# Sequence edits in a two-helix minibinder against YhbN

The target is the cell envelope biogenesis protein YhbN from *Campylobacter*, which may be represented here by a single domain.

Target sequence: MDRARKAIGTLLVFCFLPLFAEQVEVNADNFFADESKFMGEFSGKVKITKGKDVLMADKVIIYFDAKKNPTKYVASGNAKFRVFIKNKTYDGSGSELVYEPAPNLYTINGNGFLHEIESDKKVYGEKITVNQNSGTYNVNSGKKEPVKFIFQVEDKK

Starting binder sequence, 74 residues: MSEEEAEEEIEELEEEMRQLMSGMEKIAEKQERRAKSEEERRRIRQAARLMNAFFVAFYWERLRRILERLEESQ

Co-folded model of the target and the binder:
Amino acid sequence: MDRARKAIGTLLVFCFLPLFAEQVEVNADNFFADESKFMGEFSGKVKITKGKDVLMADKVIIYFDAKKNPTKYVASGNAKFRVFIKNKTYDGSGSELVYEPAPNLYTINGNGFLHEIESDKKVYGEKITVNQNSGTYNVNSGKKEPVKFIFQVEDKK
Amino acid sequence: MSEEEAEEEIEELEEEMRQLMSGMEKIAEKQERRAKSEEERRRIRQAARLMNAFFVAFYWERLRRILERLEESQ
């Protein structure tokens, strides 16, 4: 019986069950890659899952350096996600989601929304940037909407 | 990090890579069935091979980082 799962930048640990890998699946209508541009692209109802984590978008582009290491991930076209990290659930959405592995930087562009479910913390903005190394947020309203922070009076995480 | 933790991380990475490559193959097969020319089919297979090479490179970088953390903890 699995009563708990923990992810701290490491493998999930089960108390008394054989460890097994999380299911990973990628679905899309089309695929394209261009070696001269160092990029690959999934397009058309893109859905990528890893365990309980889900990402959906119209298109996902992966950029690589000359050594074929990923340098940037761009999910665009009504990007939506739900991820589970350490006992917290995050829902997010925007026109575009960008992840840069080297600085460990996540950016939500275009009507950005980020919701930490358990604490009911909500962030709205035209651009939401999260640097996971420093744990800092940067939120900009853009021209369409004011920046909003919605918090409950509880522990921040 | 313990050796057991590192082994588990490596096994998970290997399985993740296999699942990603399997998903890519399914997408490529569907796209090939819709292709209207042999040139288009060749282009699709070449793109799939390129993306799989990117997945392998990503796996090796992750593996290297796990082994470095294990070595530092010894």
């Amino acid at each position: 019986m699995d009563r708990a799962r923990k992810a701290i930048g490491t493998l999930l640990v089960f108390c008394f069950l054989p460890l097994f890998a999380e299911q990973v699946e990628v679905n899309a209508d089309n695929f394209f890659a261009d070696e001269s541009k160092f990029m690959g692209e999934f397009s058309g109802k893109v859905k990528i899952t890893k365990g309980k984590d889900v990402l959906m978008a119209d298109k996902v582009i992966i950029y690589f350096d000359a050594k074929k290491n990923p340098t940037k991930y761009v999910a665009s076209g009504n990007a939506k996600f739900r991820v589970f990290i350490k006992n917290k659930t995050y829902d997010g959405s925007g026109s575009e989601l960008v992840y840069e592995p080297a600085p460990n930087l996540y950016t939500i562009n275009g009507n950005g929304f980020l919701h930490e479910i358990e604490s009911d913390k909500k962030v709205y903005g035209e651009k939401i940037t999260v640097n996971q190394n420093s744990g800092t947020y940067n939120v900009n309203s853009g021209k369409k909407e004011p920046v909003k922070f919605i918090f409950q009076v509880e522990d921040k995480k | 990090m313990s050796e057991e933790e590192a082994e588990e991380e490596i096994e998970e990475l290997e399985e993740e890579m296999r699942q990603l490559m399997s998903g890519m193959e399914k997408i490529a097969e569907k796209q090939e069935r819709r292709a209207k020319s042999e040139e288009e089919r060749r282009r699709i297979r070449q793109a799939a091979r390129l993306m799989n090479a990117f997945f392998v490179a990503f796996y090796w970088e992750r593996l290297r980082r796990i082994l470095e953390r294990l070595e530092e903890s010894q």

Every structure and every change in binding described below comes from a computational model that scores predicted interfaces; none of it has been measured.

## F55M

The first variant replaces Phe55, in the binder's second helix, with methionine. Computed binding is essentially unchanged, and the starting sequence remains the working design. Neither version has a predicted pose reliable enough to show what residue 55 touches. Both side chains are large and nonpolar, but with no trustworthy contacts the result says little about what this position needs.

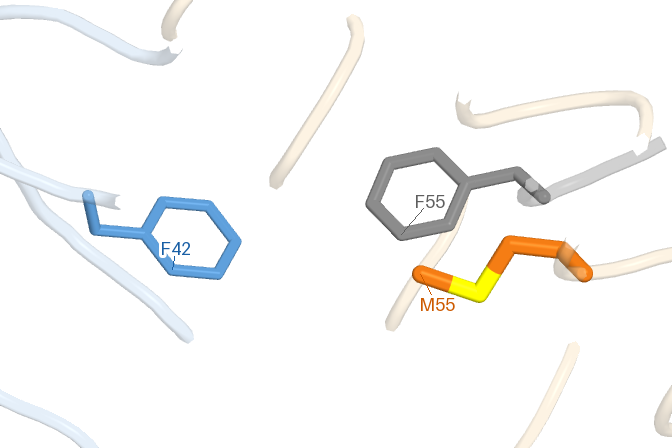
Close-up of F55M, with the old side chain in gray, the new one in orange and the target's Phe42 in blue. The close-ups each come from a single predicted structure, whose polar contacts are dashed; the text follows the consensus of the predictions, so the two can differ.

## E12D

Glu12, in the binder's first helix, is shortened to aspartate. The variant is level with the working design in silico, and the edit is not carried forward. The pose is again too uncertain to assign contacts before or after. The edit keeps the negative charge and removes one methylene group, so a small effect is perhaps unsurprising.

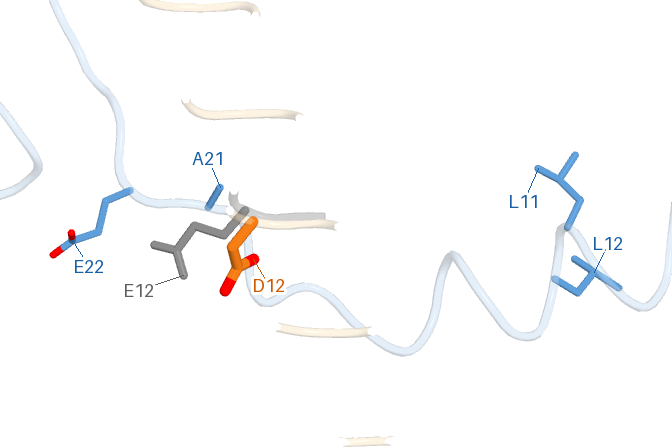
Close-up of E12D, with the target's Leu11, Leu12, Ala21 and Glu22.

## Q31E/A47Y

This variant changes two places at once: Gln31 in the first helix becomes glutamate, and Ala47 in the second helix becomes tyrosine. It underperforms the working design in silico, and both edits are dropped. One adds a negative charge and the other a bulky aromatic ring, but the model places neither residue confidently against the target. The loss can't be assigned to either edit, and the contacts don't explain it.

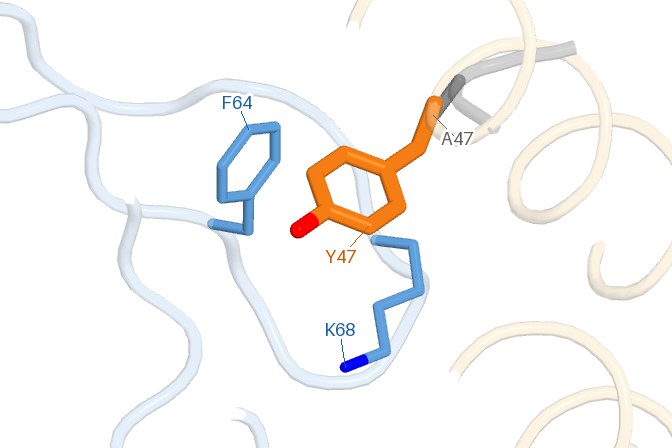
Close-up of A47Y, with the old binder laid onto the new pose and the target's Phe64 and Lys68 shown.

## M24L

Met24, in the first helix, becomes leucine. Computed binding goes up, and leucine 24 enters the working design. Methionine had no dependable contacts to compare, whereas Leu24 is predicted to pack against the target's Phe31 and Phe42. As this is a single edit, the gain belongs to it. A likely reason is that a compact nonpolar side chain suits a site lined by two aromatic rings.

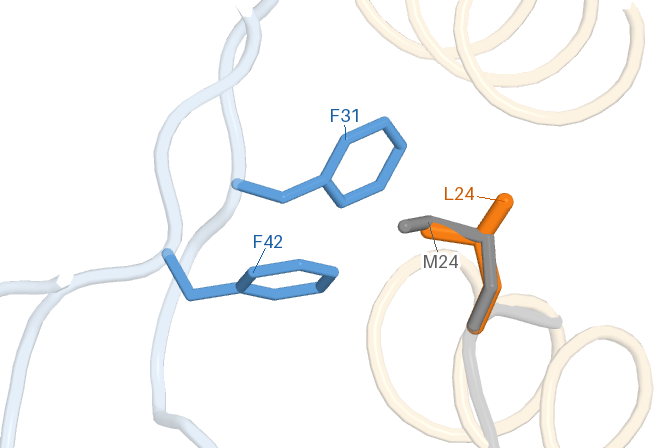
Close-up of M24L, with the target's Phe31 and Phe42.

## Q19E/A47P

Gln19 in the first helix becomes glutamate, and Ala47 in the second becomes proline. The variant is expected to be a far weaker binder, and neither edit is kept. In the working design, Gln19 packs on the target's Gln23 and Val24 and hydrogen-bonds to the backbone of Val24, while Ala47 packs on Phe31 and Ala33. With the edits, the model no longer gives a dependable pose, so the fate of these contacts is unknown. Proline is a poor fit within a helix and may be part of the cause, but the pair can't be separated.

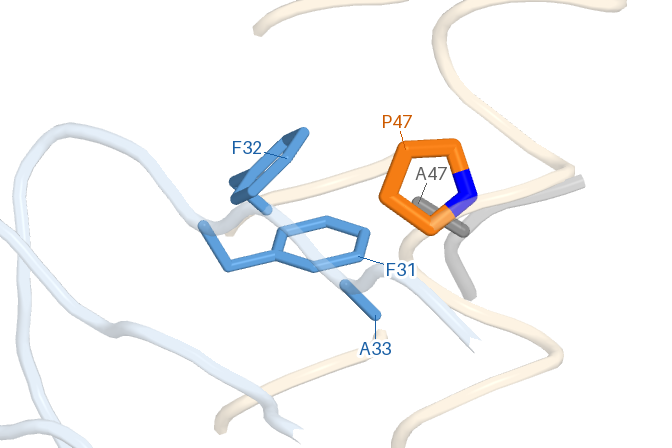
Close-up of A47P, with the variant laid onto the earlier design's pose and the target's Phe31, Phe32 and Ala33 shown.

## A48I/E61R

Both edits fall in the second helix: Ala48 becomes isoleucine and Glu61 becomes arginine. Computed binding stays about where it was, and the working design keeps Ala48 and Glu61. Ala48 packs on the target's Phe31, but the larger Ile48 only grazes it. At position 61, arginine retains the packing on Asn69 and adds a hydrogen bond to it. Elsewhere, Met51 gains contacts with Phe31 and Phe64, while Ile27 and Ala28 lose theirs with Phe31 and Lys30 loses a salt bridge with Asp29. These gains and losses may roughly offset one another.

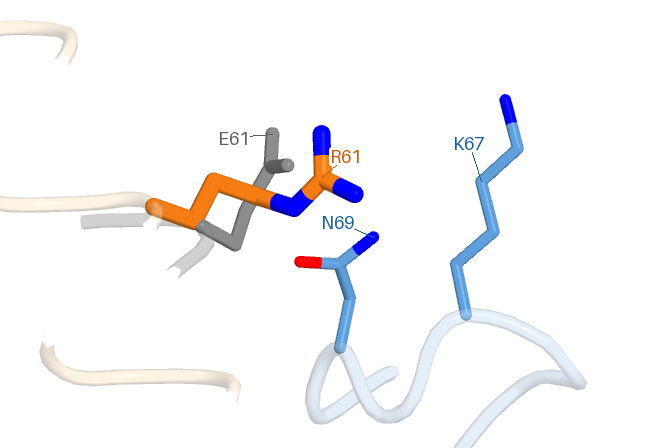
Close-up of E61R, with the target's Lys67 and Asn69.

## Q31M

Gln31, in the first helix, becomes methionine. The variant outperforms the working design in silico and replaces it. Glutamine packs on the target's Asn30 and hydrogen-bonds to the backbone of Phe31. Methionine gives up that hydrogen bond but keeps the Asn30 contact and packs on Phe31 itself; Ile44 loses its own contact with Phe31. The single edit suggests that nonpolar contact with the phenylalanine is worth more here than the hydrogen bond it replaces.

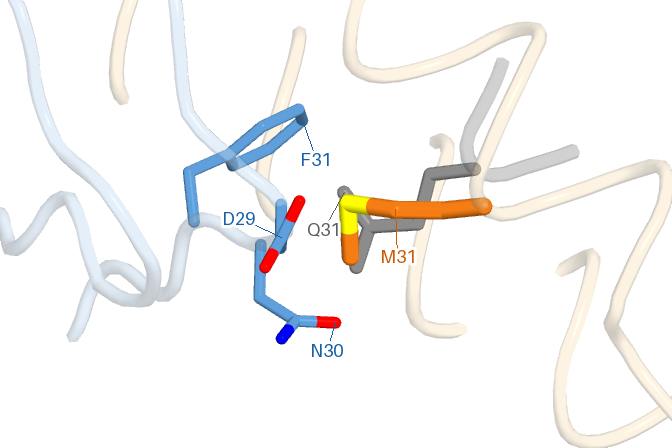
Close-up of Q31M, with the target's Asp29, Asn30 and Phe31.

## A47N/L50I

Two neighboring stretches of the second helix change together, Ala47 to asparagine and Leu50 to isoleucine. Computed binding goes up, and both edits join the working design. Ala47 touches only the target's Phe31, whereas Asn47 reaches both Phe31 and Phe32. Ile50 keeps Leu50's packing on Ala33 and Glu35 but loses Asp34. The pose also shifts, bringing Met51 onto Ala33 and moving Arg62 away from the like-charged Lys50 of the target. The wider contact at 47 and the relief of that repulsion could both contribute, though the gain belongs to the pair.

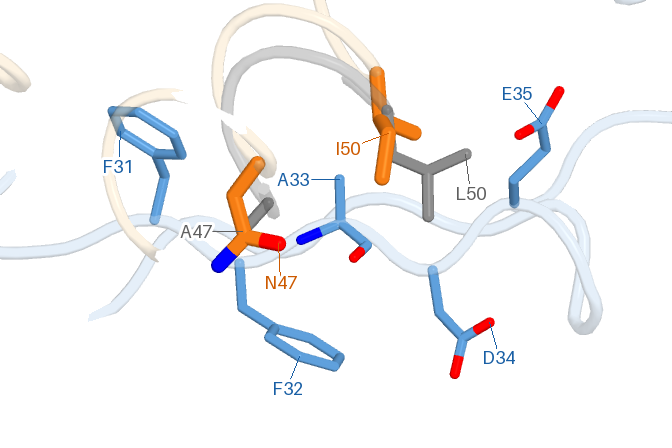
Close-up of A47N/L50I, with the target's Phe31, Phe32, Ala33, Asp34 and Glu35.

## G23A/K30Y

In the first helix, Gly23 becomes alanine and Lys30 becomes tyrosine. The variant is expected to be a much weaker binder, and the working design stands. Alanine improves on glycine's marginal touch, packing on the target's Val26. Lys30, however, hydrogen-bonds to the backbone of Ala28, and Tyr30 packs on Asp29 instead. The pose moves, and Leu24 loses its contact with Phe42. Loss of the lysine's polar contact and of part of the Leu24 packing may account for the drop, but the edits were not tested apart.

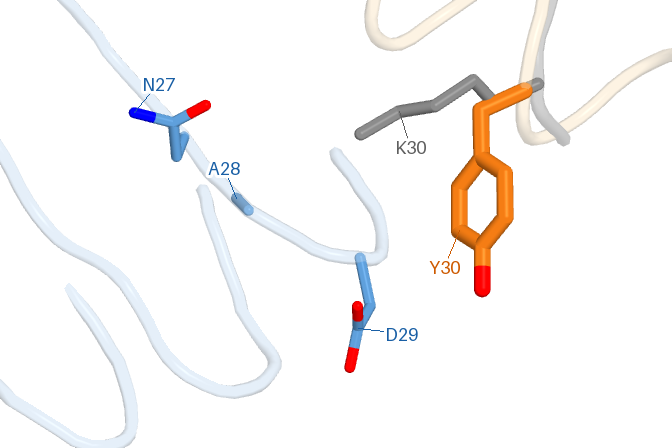
Close-up of K30Y, with the target's Asn27, Ala28 and Asp29.

## A48Y/F58T

Ala48 and Phe58, both in the second helix, become tyrosine and threonine. This pair outperforms the working design in silico and is carried forward. Tyr48 still packs on the target's Phe31, and Thr58 still packs on Pro70, so neither site changes partner. The pose shifts, however: Phe55 gains Phe42 and Glu61 gains Asn69, while Arg62 again lies near the like-charged Lys50. Two aromatic rings meeting at 48 may help, but the model doesn't show which edit matters more.

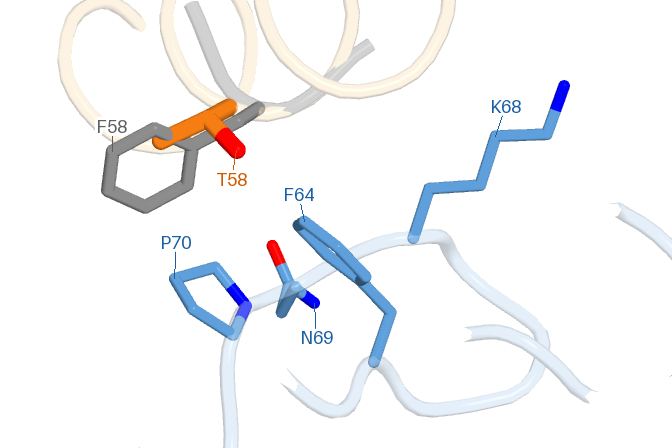
Close-up of F58T, with the target's Phe64, Lys68, Asn69 and Pro70.

## E12D on the later design

The shortening of Glu12 to aspartate is repeated in the improved sequence. Again there is no real change in computed binding, and Glu12 stays. This time the contacts are visible: either acid makes only marginal contact with the target's Ala21. With the charge preserved and so little contact at stake, a neutral result is reasonable.

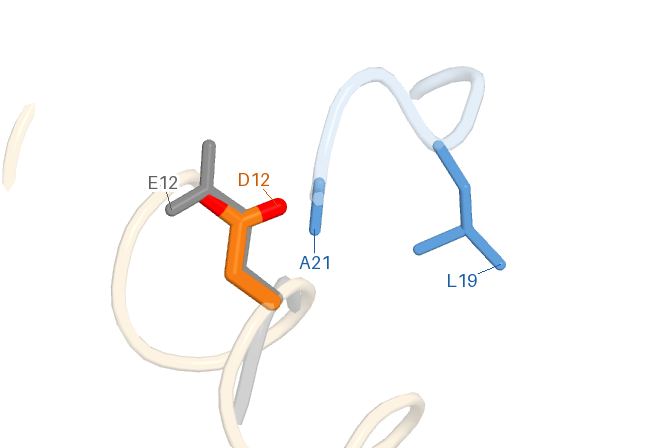
Close-up of E12D, with the old binder laid onto the new pose and the target's Leu19 and Ala21 shown.

## E12F/I44S

Glu12 in the first helix becomes phenylalanine, and Ile44 in the second becomes serine. The variant underperforms in silico, and the working design is unchanged. Phe12 leaves the target's Ala21 and packs on Leu19. Ile44 touches Phe31 only lightly, and Ser44 has no steady contact at all. Asn47 even gains a hydrogen bond to the backbone of Ala33. The visible contacts therefore don't account for the loss, nor do they show which edit causes it.

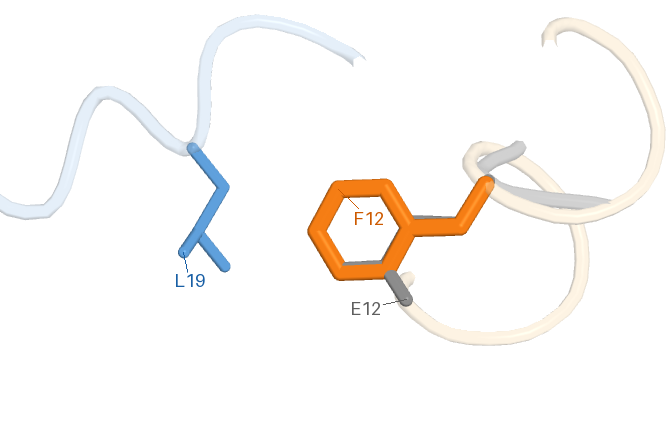
Close-up of E12F, with the old binder laid onto the new pose and the target's Leu19 shown.

## G23S/A53G

Gly23 in the first helix becomes serine, and Ala53 in the second becomes glycine. Computed binding goes up, and both edits enter the working design. Glycine has only a slight contact with the target's Val26; Ser23 packs on that residue and hydrogen-bonds to its backbone. Position 53 grazes Lys68 before and after. Thr58 also gains a hydrogen bond to the backbone of Lys68. The added polar contacts offer a plausible reason, with serine the more visible contributor, although A53G can't be excluded.

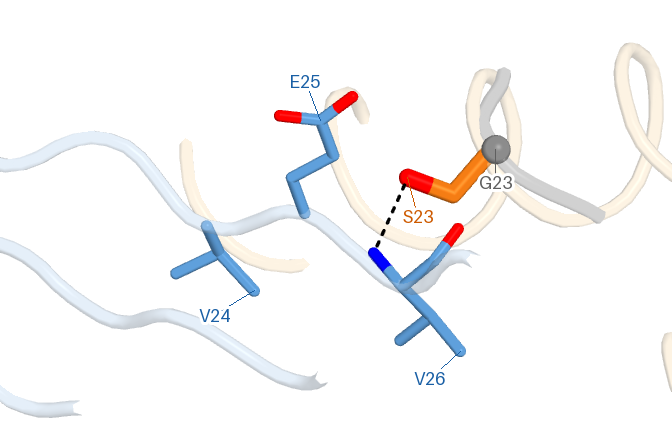
Close-up of G23S, with the target's Val24, Glu25 and Val26.

## L20F/R34K

Two first-helix residues change: Leu20 becomes phenylalanine and Arg34 becomes lysine. The variant is expected to be a weaker binder, and neither edit is retained. Leu20 packs on the target's Val24, and Phe20 extends that contact to Val26 and Phe42. Arg34 hydrogen-bonds to Asn30 and to the backbone of Asp29, but Lys34 holds no steady contact. Ile27 also loses Asn30. The lost hydrogen bonds may outweigh the added aromatic packing, though this rests on a paired test.

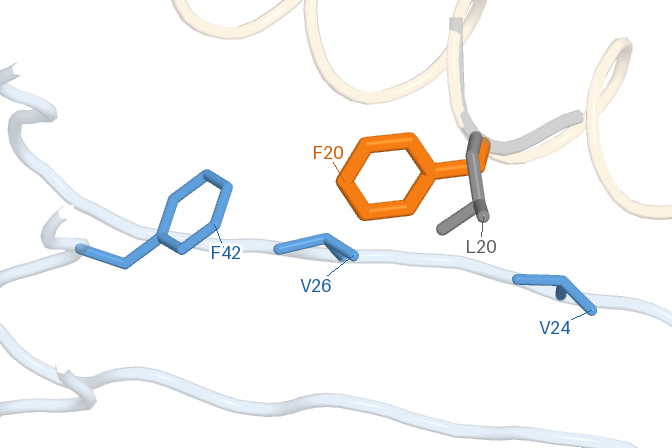
Close-up of L20F, with the old binder laid onto the new pose and the target's Val24, Val26 and Phe42 shown.

## S23F/L24Y

Adjacent first-helix residues are enlarged together, Ser23 to phenylalanine and Leu24 to tyrosine. Computed binding falls sharply, and the working design keeps Ser23 and Leu24. Those residues supply the hydrogen bond to the backbone of the target's Val26 and the packing on Phe31 and Phe42. The variant has no pose firm enough to show what replaces them. Two bulky rings may simply be too large for this part of the interface, but their effects can't be divided.

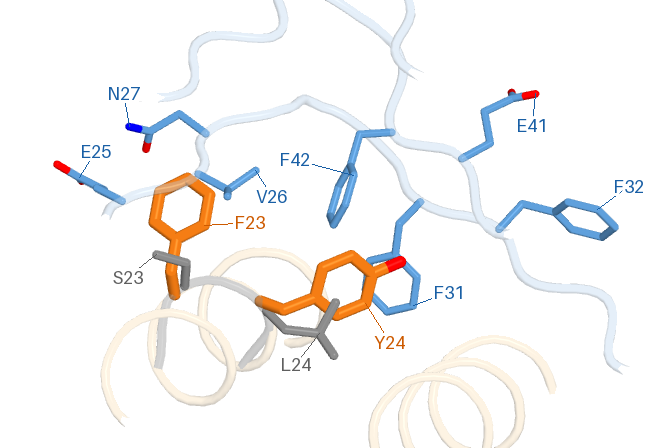
Close-up of S23F/L24Y, with the variant laid onto the earlier design's pose and target residues including Val26, Phe31 and Phe42 shown.

## E16N/F54K

Glu16 in the first helix becomes asparagine, and Phe54 in the second becomes lysine. The variant is predicted to bind far less well, and both edits are rejected. Glu16 packs on the target's Val24 and forms a salt bridge with Lys50; Phe54 packs on Phe38, Phe64 and Lys68. No dependable pose remains after the edits. Asparagine can't supply the negative charge, and lysine puts a positive one near Lys68, so either edit could be harmful.

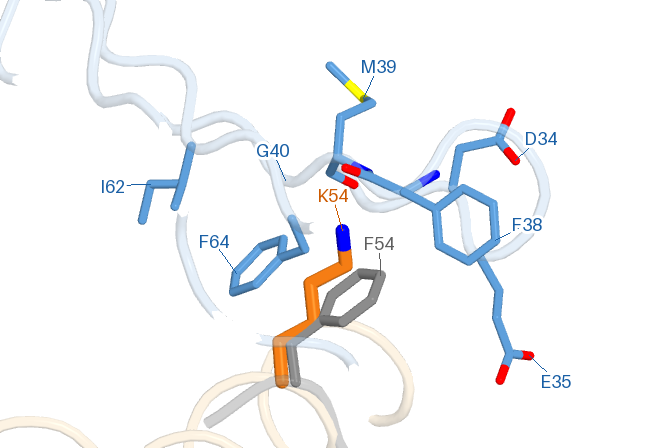
Close-up of F54K, with the variant laid onto the earlier design's pose and target residues including Phe38, Met39 and Phe64 shown.

## F54Q

Phe54 is now changed alone, to glutamine. This variant also underperforms the working design in silico, and Phe54 stays. Glutamine keeps the packing on the target's Phe64 but loses Phe38 and Lys68. Here the loss can be tied to position 54: a polar, non-aromatic side chain seems a poor substitute for phenylalanine among these residues.

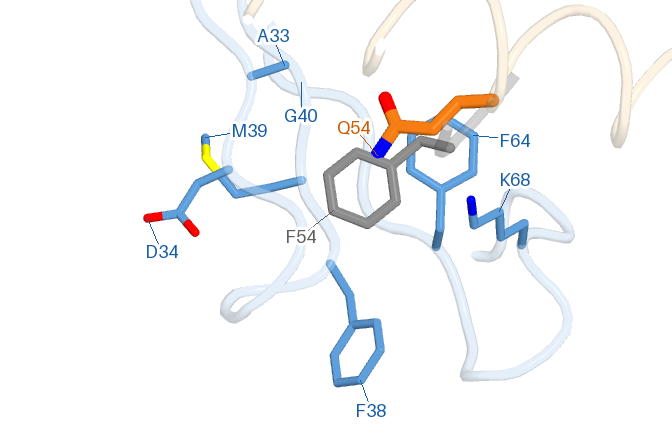
Close-up of F54Q, with target residues including Phe38, Phe64 and Lys68.

## A57G

Ala57, in the second helix, becomes glycine. Computed binding goes up, and the edit is carried forward. Alanine packs on the target's Lys68, while Gly57 only skims Lys67 and Lys68. The gains lie beside it: Phe54 adds Met39 to its contacts, and Phe55 adds Phe64. Removing a small side chain may let the neighboring phenylalanines sit better against the target.

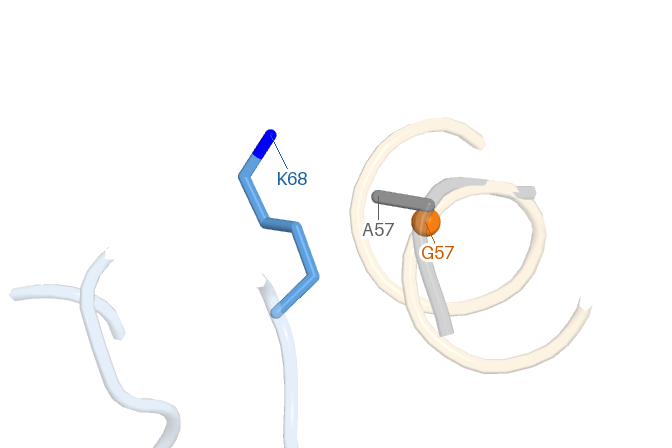
Close-up of A57G, with the old binder laid onto the new pose and the target's Lys68 shown.

## The best design

The A57G variant is the best design overall. It combines M24L, Q31M, A47N, L50I, A48Y, F58T, G23S, A53G and A57G, and is predicted to bind far more strongly than the starting sequence, with a confident interface.

Best binder sequence: MSEEEAEEEIEELEEEMRQLMSSLEKIAEKMERRAKSEEERRRIRQNYRIMNGFFVGTYWERLRRILERLEESQ

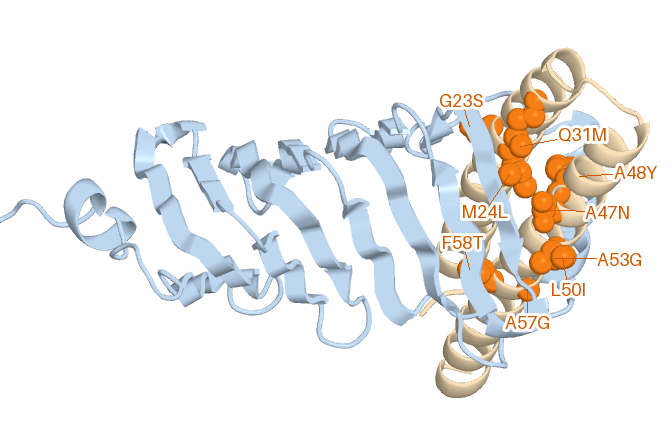
The whole complex, with the target in pale blue, the binder in pale orange and the side chains that differ from the start as orange spheres.

## What this target wants from a binder

The predictions favor a nonpolar first-helix face against the target's Phe31 and Phe42. Leu24 and Met31 have the clearest support, each from a single edit, and Ile27 packs on the same pair of rings. In the second helix, Phe54 should stay aromatic: glutamine alone weakens computed binding, and lysine fares much worse in a paired test. Phe55 also packs on Phe42 and Phe64, although methionine there was neutral in the starting design, where no contacts could be read. Tyr48 and Asn47 suit the region around Phe31, with support that comes only from paired edits.

Polar groups matter around this nonpolar core. The models favor a small hydrogen-bonding residue at 23, arginine at 34, glutamine at 19 and an acid at 16 facing the target's Lys50. Each of these preferences rests on edits made in pairs. Position 12 tolerates either acid, and glycine at 57 appears to help its neighbors.

The predictions advise against proline at 47, paired large rings at 23 and 24, and positive charge at 54 near the target's Lys68. They also caution against judging an edit by its own contacts alone, since A57G gives up contact at its own position while computed binding improves.